# Mutating a nanobody against response regulator TodT

The target is response regulator protein TodT from Gimesia: MNMDNLFPDIFLIDDDDAIRNSTSALLNSQGISVIQFNSAEDFLSRTDNTIRGCVISDFHMKEGLNGIDLLKRMQMSDYQLPVIIISGSLTEPDKVEAIASGAYAILEKIDLPQCLLKLINAALNETG

The starting nanobody, numbered sequentially along the chain, is: EVQLVESGGGLVQAGGSLRLSCVASGITRSFGSFAWYRQPPGNERDWVATILIISAIYADSVKGRFTVSRDNAKNTLYLQMNSLEPEDTATYYCWDSFFRIWGQGTLVTVSS

A model of the two together, with the target as the first chain:
Amino acid sequence: MNMDNLFPDIFLIDDDDAIRNSTSALLNSQGISVIQFNSAEDFLSRTDNTIRGCVISDFHMKEGLNGIDLLKRMQMSDYQLPVIIISGSLTEPDKVEAIASGAYAILEKIDLPQCLLKLINAALNETG
Amino acid sequence: EVQLVESGGGLVQAGGSLRLSCVASGITRSFGSFAWYRQPPGNERDWVATILIISAIYADSVKGRFTVSRDNAKNTLYLQMNSLEPEDTATYYCWDSFFRIWGQGTLVTVSS
Repeated sequence: MNMDNLFPDIFLIDDDDAIRNSTSALLNSQGISVIQFNSAEDFLSRTDNTIRGCVISDFHMKEGLNGIDLLKRMQMSDYQLPVIIISGSLTEPDKVEAIASGAYAILEKIDLPQCLLKLINAALNETG
Repeated sequence: EVQLVESGGGLVQAGGSLRLSCVASGITRSFGSFAWYRQPPGNERDWVATILIISAIYADSVKGRFTVSRDNAKNTLYLQMNSLEPEDTATYYCWDSFFRIWGQGTLVTVSS
């Protein structure tokens, strides 16, 4: 009998198809399955506060909700899992606000290939 | 239970230095972000600095004088404060973003 959740769930939110697919491929190459969403609204509509694992979300999405909006909505709905915000060009005030709003960490896109797995493992171990 | 405990505050002359510590218990802090805030007497709590994964962001009033760091082996976060000014007088708090908890704070008094 195989256990369905041998690895924690990873929820990836990014409206850029190329980035979302390449990030998923990176994690898949390490044996990590990824559940993909193309917007914060998509994620919020298809999940609830019973999910566990780690959320990885881009900050700038062309829908109405950005990464800070997502963090605030998840807090209001009592979600219990860490959120890593991916940044390409966030201003310092936006980074400060994201952390103040509950982000576990912010990862610059340039650092993503080298740091993402370590950060996910840290988030899961430190919050879980 | 998750707790943060600040220490290292005290009385220091203007131009002096202090190193504040924030010891975390109930969690391990290896890559997660945290922040330092301060509350001057009779005023609101102000943001001071945020440590990210590799780098840190500082309020303009402390840039070049304050440095944040972490020591994962000791589960401890630091704020090194140099060239202290009387305007730096405040109770300093560390903040954990995920658990949304504050420490009890440590008082820094900078005399002229």

Every structure and effect here is a computational prediction, with no experiment to confirm it.

## Mutant 1

What happens if the binder's CDR3 changes from arginine 100 to glycine?

Prediction: Predicted affinity decreases sharply. In the parent, Arg100 lies against the target's helical Gln75 and hydrogen-bonds to the backbone of target Ser101. Glycine has no side chain for either job and makes the loop more flexible, which may be why the mutant has no reliable placement on the target.

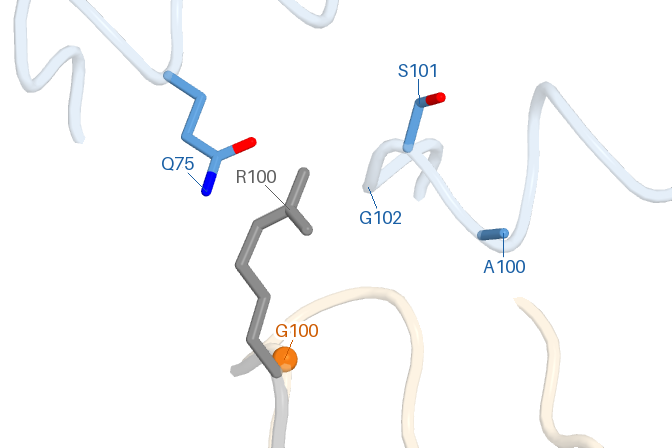
Arginine 100 to glycine near target Gln75 and Ser101, with the old side chain gray, the new one orange and target residues blue. Only one of the repeated predictions is pictured each time, with dashes for its possible hydrogen bonds; some don't hold up in repeat predictions, and the text doesn't count them.

## Mutant 2

How does the binder fare with serine 33 to alanine, threonine 50 to methionine and arginine 100 to tyrosine?

Prediction: It scores far below the parent, with no dependable pose. Binder Ser33 in CDR1 and Thr50 in CDR2 both rest on target Ile99, where the longer methionine may not fit. Tyrosine also lacks the charge and flexible reach of Arg100. The individual effects cannot be separated.

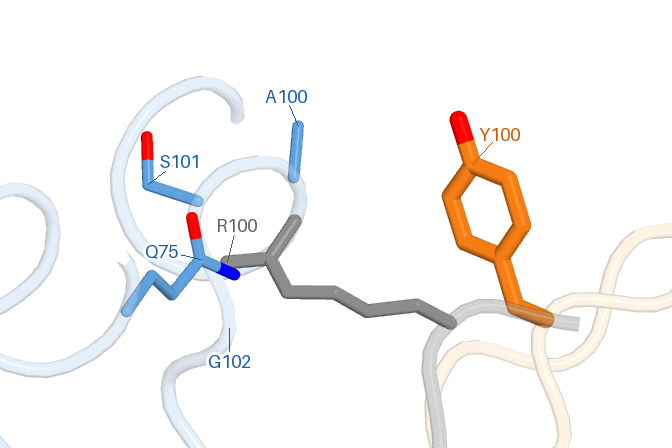
Arginine 100 to tyrosine near target Gln75 and Ser101.

## Mutant 3

What does serine 97 to isoleucine do in the binder's CDR3?

Prediction: The mutation is predicted to be strongly deleterious. Ser97 nestles against target Ile99 and Gly102 and hydrogen-bonds to the backbone of Ala103, where a helix gives way to a loop. Branched isoleucine is probably too bulky so close to the target's main chain, and no convincing complex emerges.

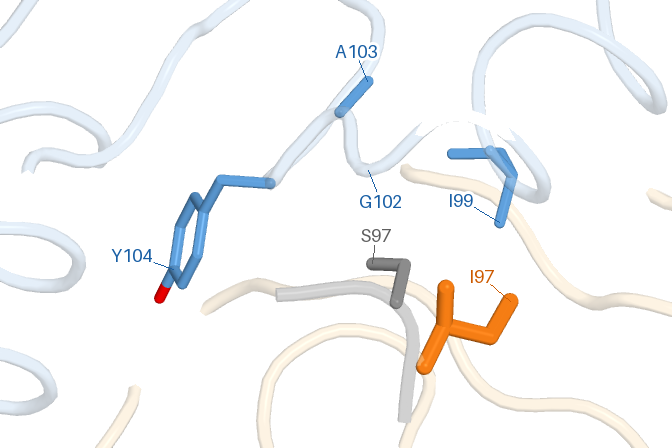
Serine 97 to isoleucine beside target Ile99, Gly102 and Ala103.

## Mutant 4

What follows from arginine 29 to isoleucine, serine 30 to glycine and phenylalanine 98 to lysine in the binder?

Prediction: This is expected to be a much weaker binder, and its placement is uncertain. In the parent's CDR1, Arg29 only grazes target Glu126, while Ser30 hydrogen-bonds to it. Phe98 in CDR3 covers target Leu81, Pro82 and Thr127. A charge on that largely nonpolar patch is a plausible cost, though the CDR1 mutations may contribute.

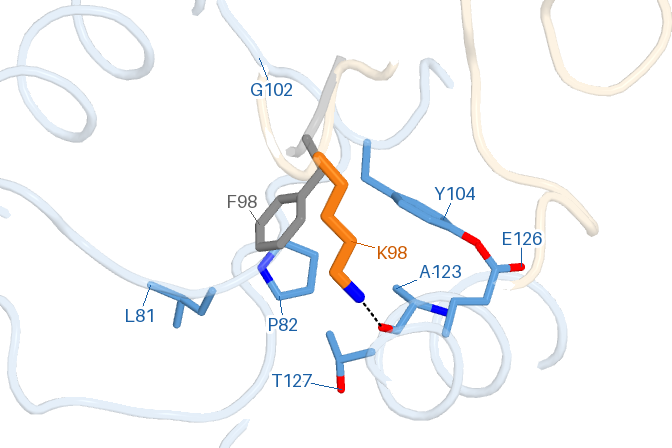
Phenylalanine 98 to lysine near target Leu81, Pro82 and Thr127.

## Mutant 5

What is the effect of isoleucine 53 to threonine in the binder's CDR2?

Prediction: It is predicted to weaken binding greatly. Ile53 sits against target Leu107 and Leu119. Threonine keeps the branching but is smaller and carries a hydroxyl, so it probably suits these leucines poorly. The mutant finds no well-defined pose.

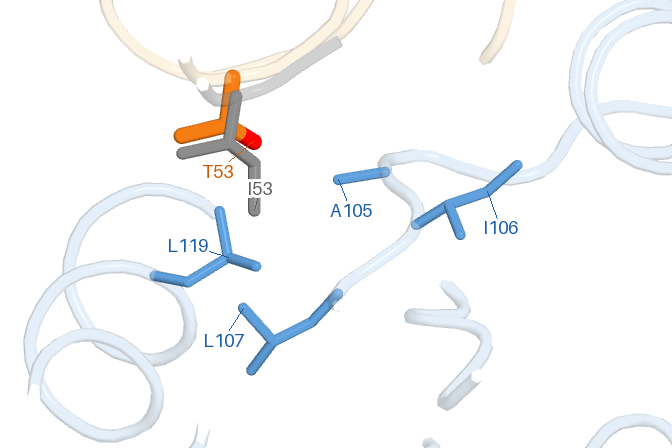
Isoleucine 53 to threonine beside target Leu107 and Leu119.

## Mutant 6

And what about the next binder residue, isoleucine 54 to serine?

Prediction: Predicted affinity increases substantially, and this mutant becomes the parent. Ile54 only brushes target Asp111, and Ser54 makes no lasting contact, so the contacts do not explain the gain. Possibly a small polar residue is more comfortable than a hydrophobic one near an acidic side chain.

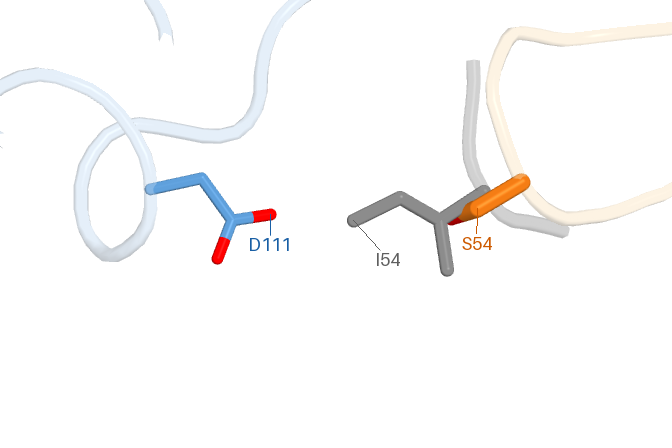
Isoleucine 54 to serine near target Asp111.

## Mutant 7

How do serine 33 to lysine, phenylalanine 98 to arginine and phenylalanine 99 to arginine affect the binder?

Prediction: The mutant scores far below the parent and cannot be placed with confidence. Long, charged side chains replace Ser33, which lies close against target Ile99 and Tyr104, and Phe98, which covers target Gln80, Leu81, Pro82 and Thr127. Either could be costly. Binder Phe99 has only glancing contact with target Glu126 and Thr127.

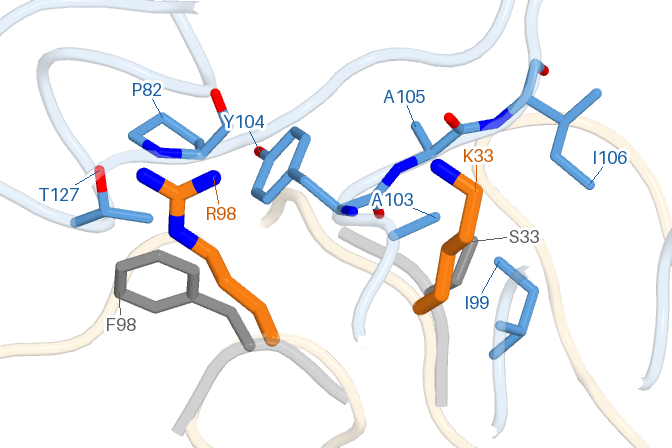
Phenylalanine 98 to arginine and serine 33 to lysine, overlaid on the parent's pose near target Pro82, Ile99 and Tyr104.

## Mutant 8

What if the binder takes phenylalanine 31 to serine, phenylalanine 34 to tyrosine and phenylalanine 99 to arginine?

Prediction: The combination is predicted to be beneficial and is carried forward as the parent. Arg99 forms a salt bridge with target Glu126, which binder Ser30 stops hydrogen-bonding to. In CDR1, Ser31 gives up the phenyl ring's packing on target Leu119 and Ala122, barely reaching Tyr104 and Glu126, and Tyr34 now grazes target Ile99.

Elsewhere, binder Trp95 gains a hydrogen bond to the backbone of target Ile99, and Phe98 extends onto target Tyr104 and Glu126. The salt bridge is an appealing explanation, but no mutant isolates it.

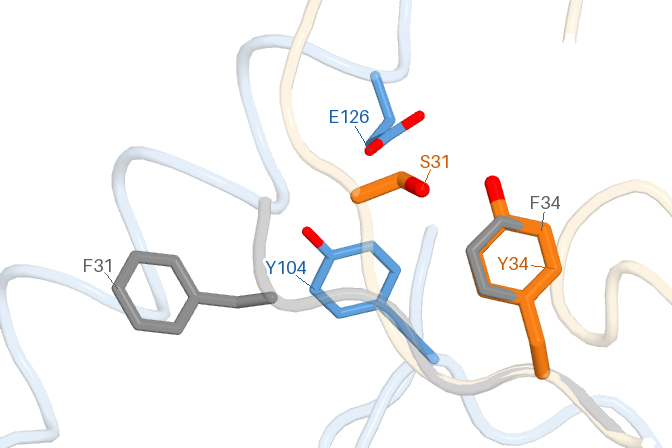
Phenylalanine 31 to serine and phenylalanine 34 to tyrosine near target Tyr104 and Glu126, with the parent overlaid on the mutant's pose.

## Mutant 9

What does serine 33 to proline do in the binder's CDR1?

Prediction: Predicted affinity decreases steeply, and no reliable pose remains. Ser33 touches target Ile99 and hydrogen-bonds to the main chain of target Tyr104 through both backbone and side chain. Proline has neither an amide hydrogen nor a hydroxyl, and it constrains the backbone, so it likely disrupts this pairing.

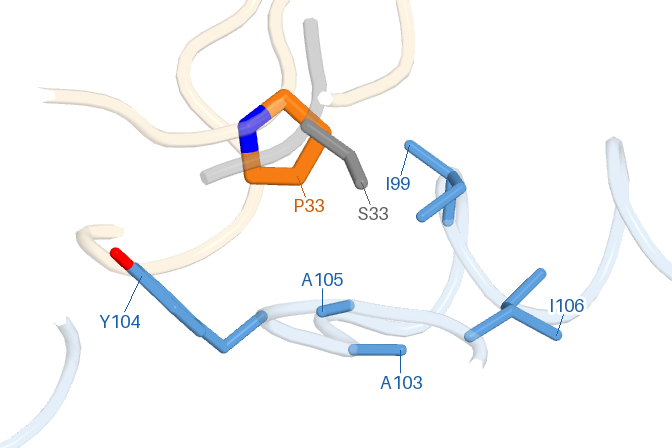
Serine 33 to proline beside target Ile99 and Tyr104.

## Mutant 10

Where do leucine 52 to tyrosine, serine 97 to asparagine and arginine 99 to tyrosine leave the binder?

Prediction: Together they are predicted to weaken binding severely, leaving the pose unresolved. Leu52 in CDR2 and Ser97 both press on target Ile99, and larger replacements may crowd it. Tyrosine also cannot reproduce Arg99's salt bridge to target Glu126. Any of these could be responsible.

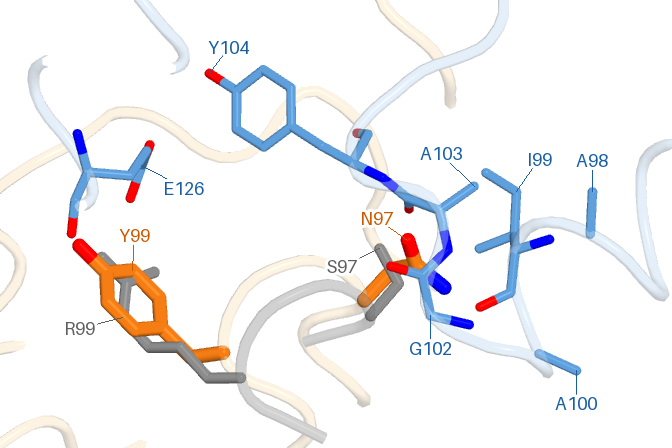
Serine 97 to asparagine and arginine 99 to tyrosine, overlaid on the parent's pose near target Ile99, Ala103 and Glu126.

## Mutant 11

What comes of isoleucine 27 to leucine, tryptophan 95 to methionine and serine 97 to glycine in the binder?

Prediction: The mutant is expected to be a weaker binder. Met95 loses tryptophan's hydrogen bond to the backbone of target Ile99 and only skims Ala100. Gly97 loses the bond to target Ala103 and hardly reaches Ile99 and Gly102. Leu27 in CDR1 drops a faint contact with target Glu126, and binder Phe98 stops packing there too. A looser CDR3 fit seems likely, though no single mutation can be blamed.

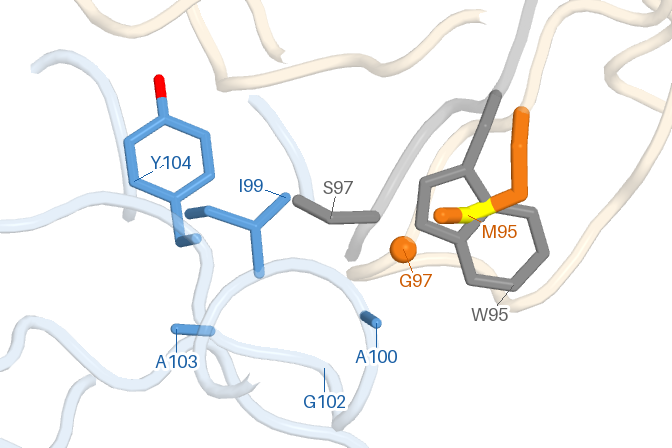
Serine 97 to glycine and tryptophan 95 to methionine near target Ile99, Ala100 and Gly102.

## Mutant 12

How does the binder respond to isoleucine 53 to leucine, tryptophan 95 to threonine and arginine 100 to histidine?

Prediction: This set is predicted to be highly deleterious, with no trustworthy complex. The shorter Thr95 and His100 probably cannot reach the backbone of target Ile99 and Ser101, as their predecessors do. Leucine also reshapes the side chain that meets target Ala105 and Leu119, but its share of the loss is unknown.

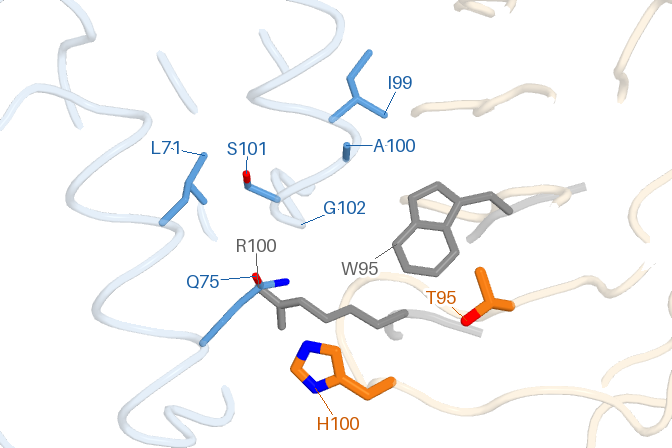
Arginine 100 to histidine and tryptophan 95 to threonine near target Gln75, Ile99 and Ser101.

## Mutant 13

What happens to the binder with glycine 32 to leucine, isoleucine 53 to tyrosine and arginine 100 to asparagine?

Prediction: It scores far below the parent and has no settled pose. Gly32 lightly touches target Tyr104 and Glu126, while Ile53 fits against target Ala105 and Leu119, so added bulk could obstruct either site. Asparagine may also be too short to replace Arg100 along target Gln75, Ser101 and Gly102.

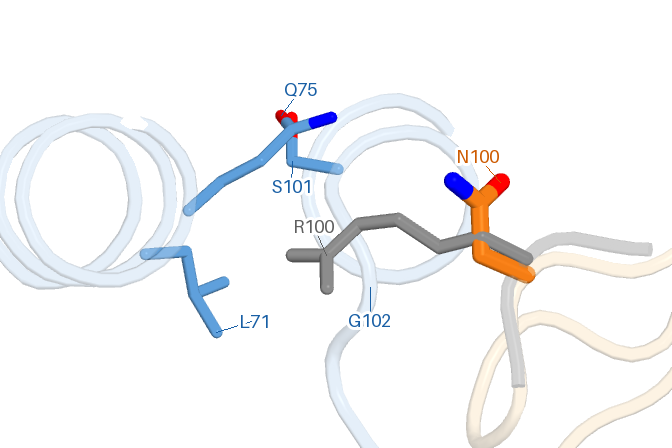
Arginine 100 to asparagine, overlaid on the parent's pose near target Gln75, Ser101 and Gly102.

## Mutant 14

What is the effect of serine 97 to alanine in the binder?

Prediction: The mutation is predicted to be neutral, and the parent keeps Ser97. Alanine loses the hydrogen bond to target Ala103 but still packs against Ile99 and Gly102. Set beside the isoleucine mutant, this suggests that a small, close-fitting side chain matters more here than the hydroxyl.

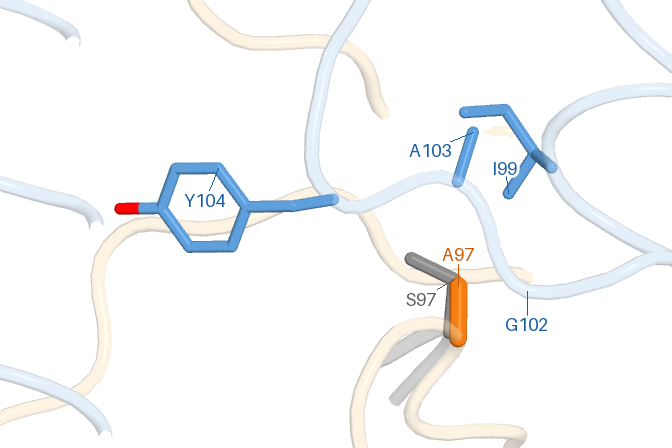
Serine 97 to alanine beside target Ile99, Gly102 and Ala103.

## Mutant 15

What do tyrosine 34 to leucine, isoleucine 53 to valine and serine 97 to tyrosine do to the binder?

Prediction: Predicted affinity decreases greatly, and the binding mode is uncertain. An aromatic ring at position 97 probably overfills the space by target Ile99 and Gly102. However, Val53 also offers less surface to target Ala105 and Leu119, and Leu34 replaces a ring that lightly touches target Ile99, so the cause is not isolated.

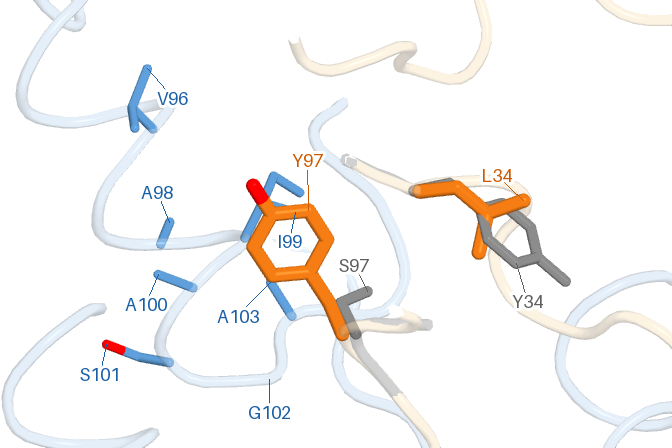
Serine 97 to tyrosine and tyrosine 34 to leucine, overlaid on the parent's pose near target Ile99 and Gly102.

## Mutant 16

How about glycine 32 to methionine, serine 33 to tyrosine and arginine 99 to asparagine in the binder?

Prediction: A far weaker binder is expected, with no credible pose. The CDR1 mutations add bulk where the parent runs close along target Tyr104, possibly forcing the backbones apart. Uncharged Asn99 also forfeits the salt bridge to target Glu126.

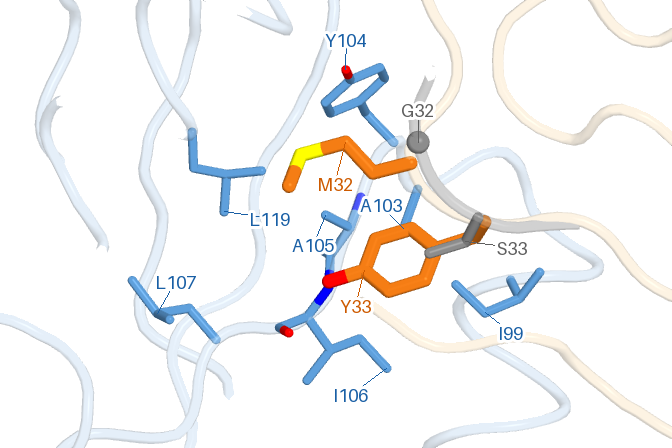
Serine 33 to tyrosine and glycine 32 to methionine, overlaid on the parent's pose near target Ile99 and Tyr104.

## Mutant 17

What does isoleucine 57 to tyrosine do in the binder's CDR2?

Prediction: It is predicted to weaken binding considerably. Ile57 lies along a target helix, touching Glu92, Lys95 and Val96. Tyr57 still meets Glu92 and Lys95 and adds a hydrogen bond to the lysine, but it loses Val96. An exposed hydrogen bond is apparently a poor trade for that hydrophobic fit.

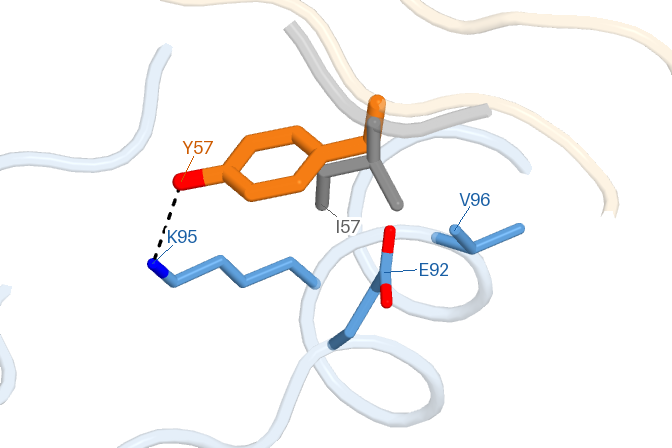
Isoleucine 57 to tyrosine beside target Glu92, Lys95 and Val96.

## Mutant 18

How does the binder fare with threonine 50 to isoleucine?

Prediction: The mutant scores below the parent. Ile50 keeps threonine's contact with target Ile99 and adds Val96, and binder Ser30 regains a hydrogen bond to target Glu126. Yet binder Ile57 loses its packing on target Lys95 and Val96, suggesting that the larger side chain displaces a useful neighbor.

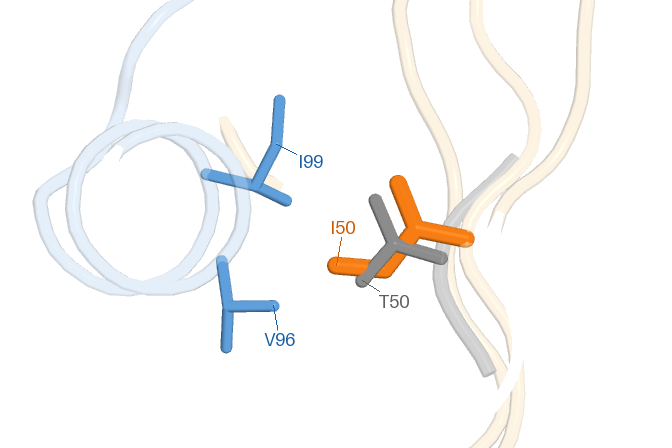
Threonine 50 to isoleucine beside target Val96 and Ile99.

## Mutant 19

What happens with threonine 50 to glutamate in the binder?

Prediction: The mutation is predicted to be strongly deleterious. Glu50 still touches target Ile99, and the binder's framework Lys63 gains a salt bridge to target Glu92, but Ile57 again loses target Val96. Extra length may disturb that packing, and a carboxylate against nonpolar Ile99 probably adds a desolvation cost.

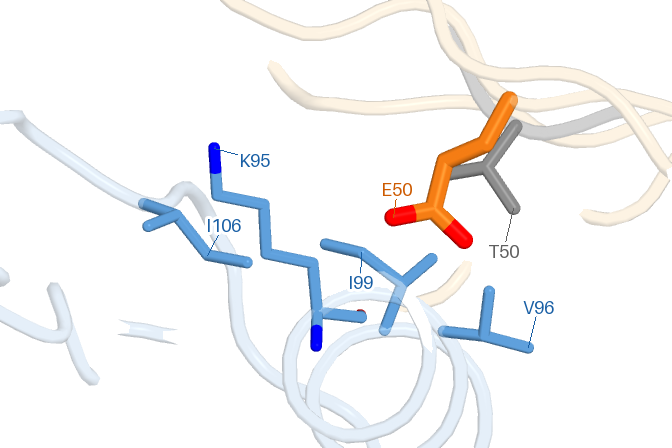
Threonine 50 to glutamate near target Val96 and Ile99.

## The final design and what TodT asks of a binder

The best design is mutant 8, which carries phenylalanine 31 to serine, phenylalanine 34 to tyrosine, isoleucine 54 to serine and phenylalanine 99 to arginine. It scores far above the starting nanobody, and its interface is predicted with confidence.

Its sequence is: EVQLVESGGGLVQAGGSLRLSCVASGITRSSGSYAWYRQPPGNERDWVATILISSAIYADSVKGRFTVSRDNAKNTLYLQMNSLEPEDTATYYCWDSFRRIWGQGTLVTVSS

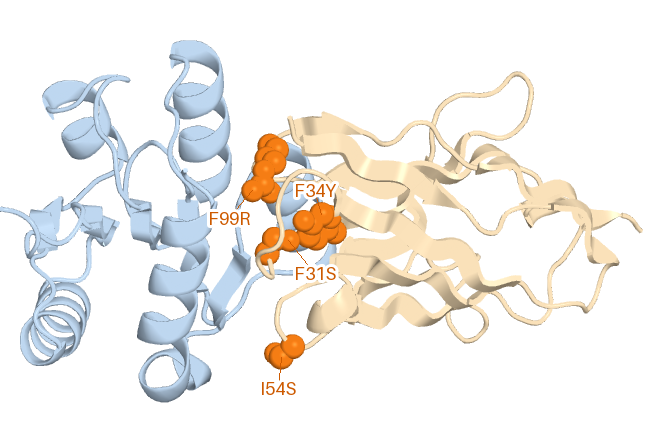
The whole final complex, with the target pale blue, the binder pale orange and side chains that differ from the start as orange spheres.

The predictions favor a close fit around target Ile99 and the loop that follows it. On the binder, that means Ser33 pairing with the backbone of target Tyr104, a small serine or alanine at 97, and compact threonine at 50 alongside Leu52. Trp95 and Arg100 supply the reach to bond with the backbone at the end of that target helix.

Around this center, the favored design is nonpolar: Ile53 meets target Ala105 and Leu119, Ile57 and framework Trp47 meet target Val96, and Phe98 covers target Leu81, Pro82 and Tyr104. At the edges, the predictions favor serine at binder position 54 and, as a group, Ser31, Tyr34 and an Arg99 that pairs with target Glu126.

They disfavor proline at binder position 33, bulk at 97, larger or charged residues at 50, a polar residue at 53, tyrosine at 57 and removal of the Arg100 side chain. A new polar contact does not appear to pay when it costs the packing on target Val96.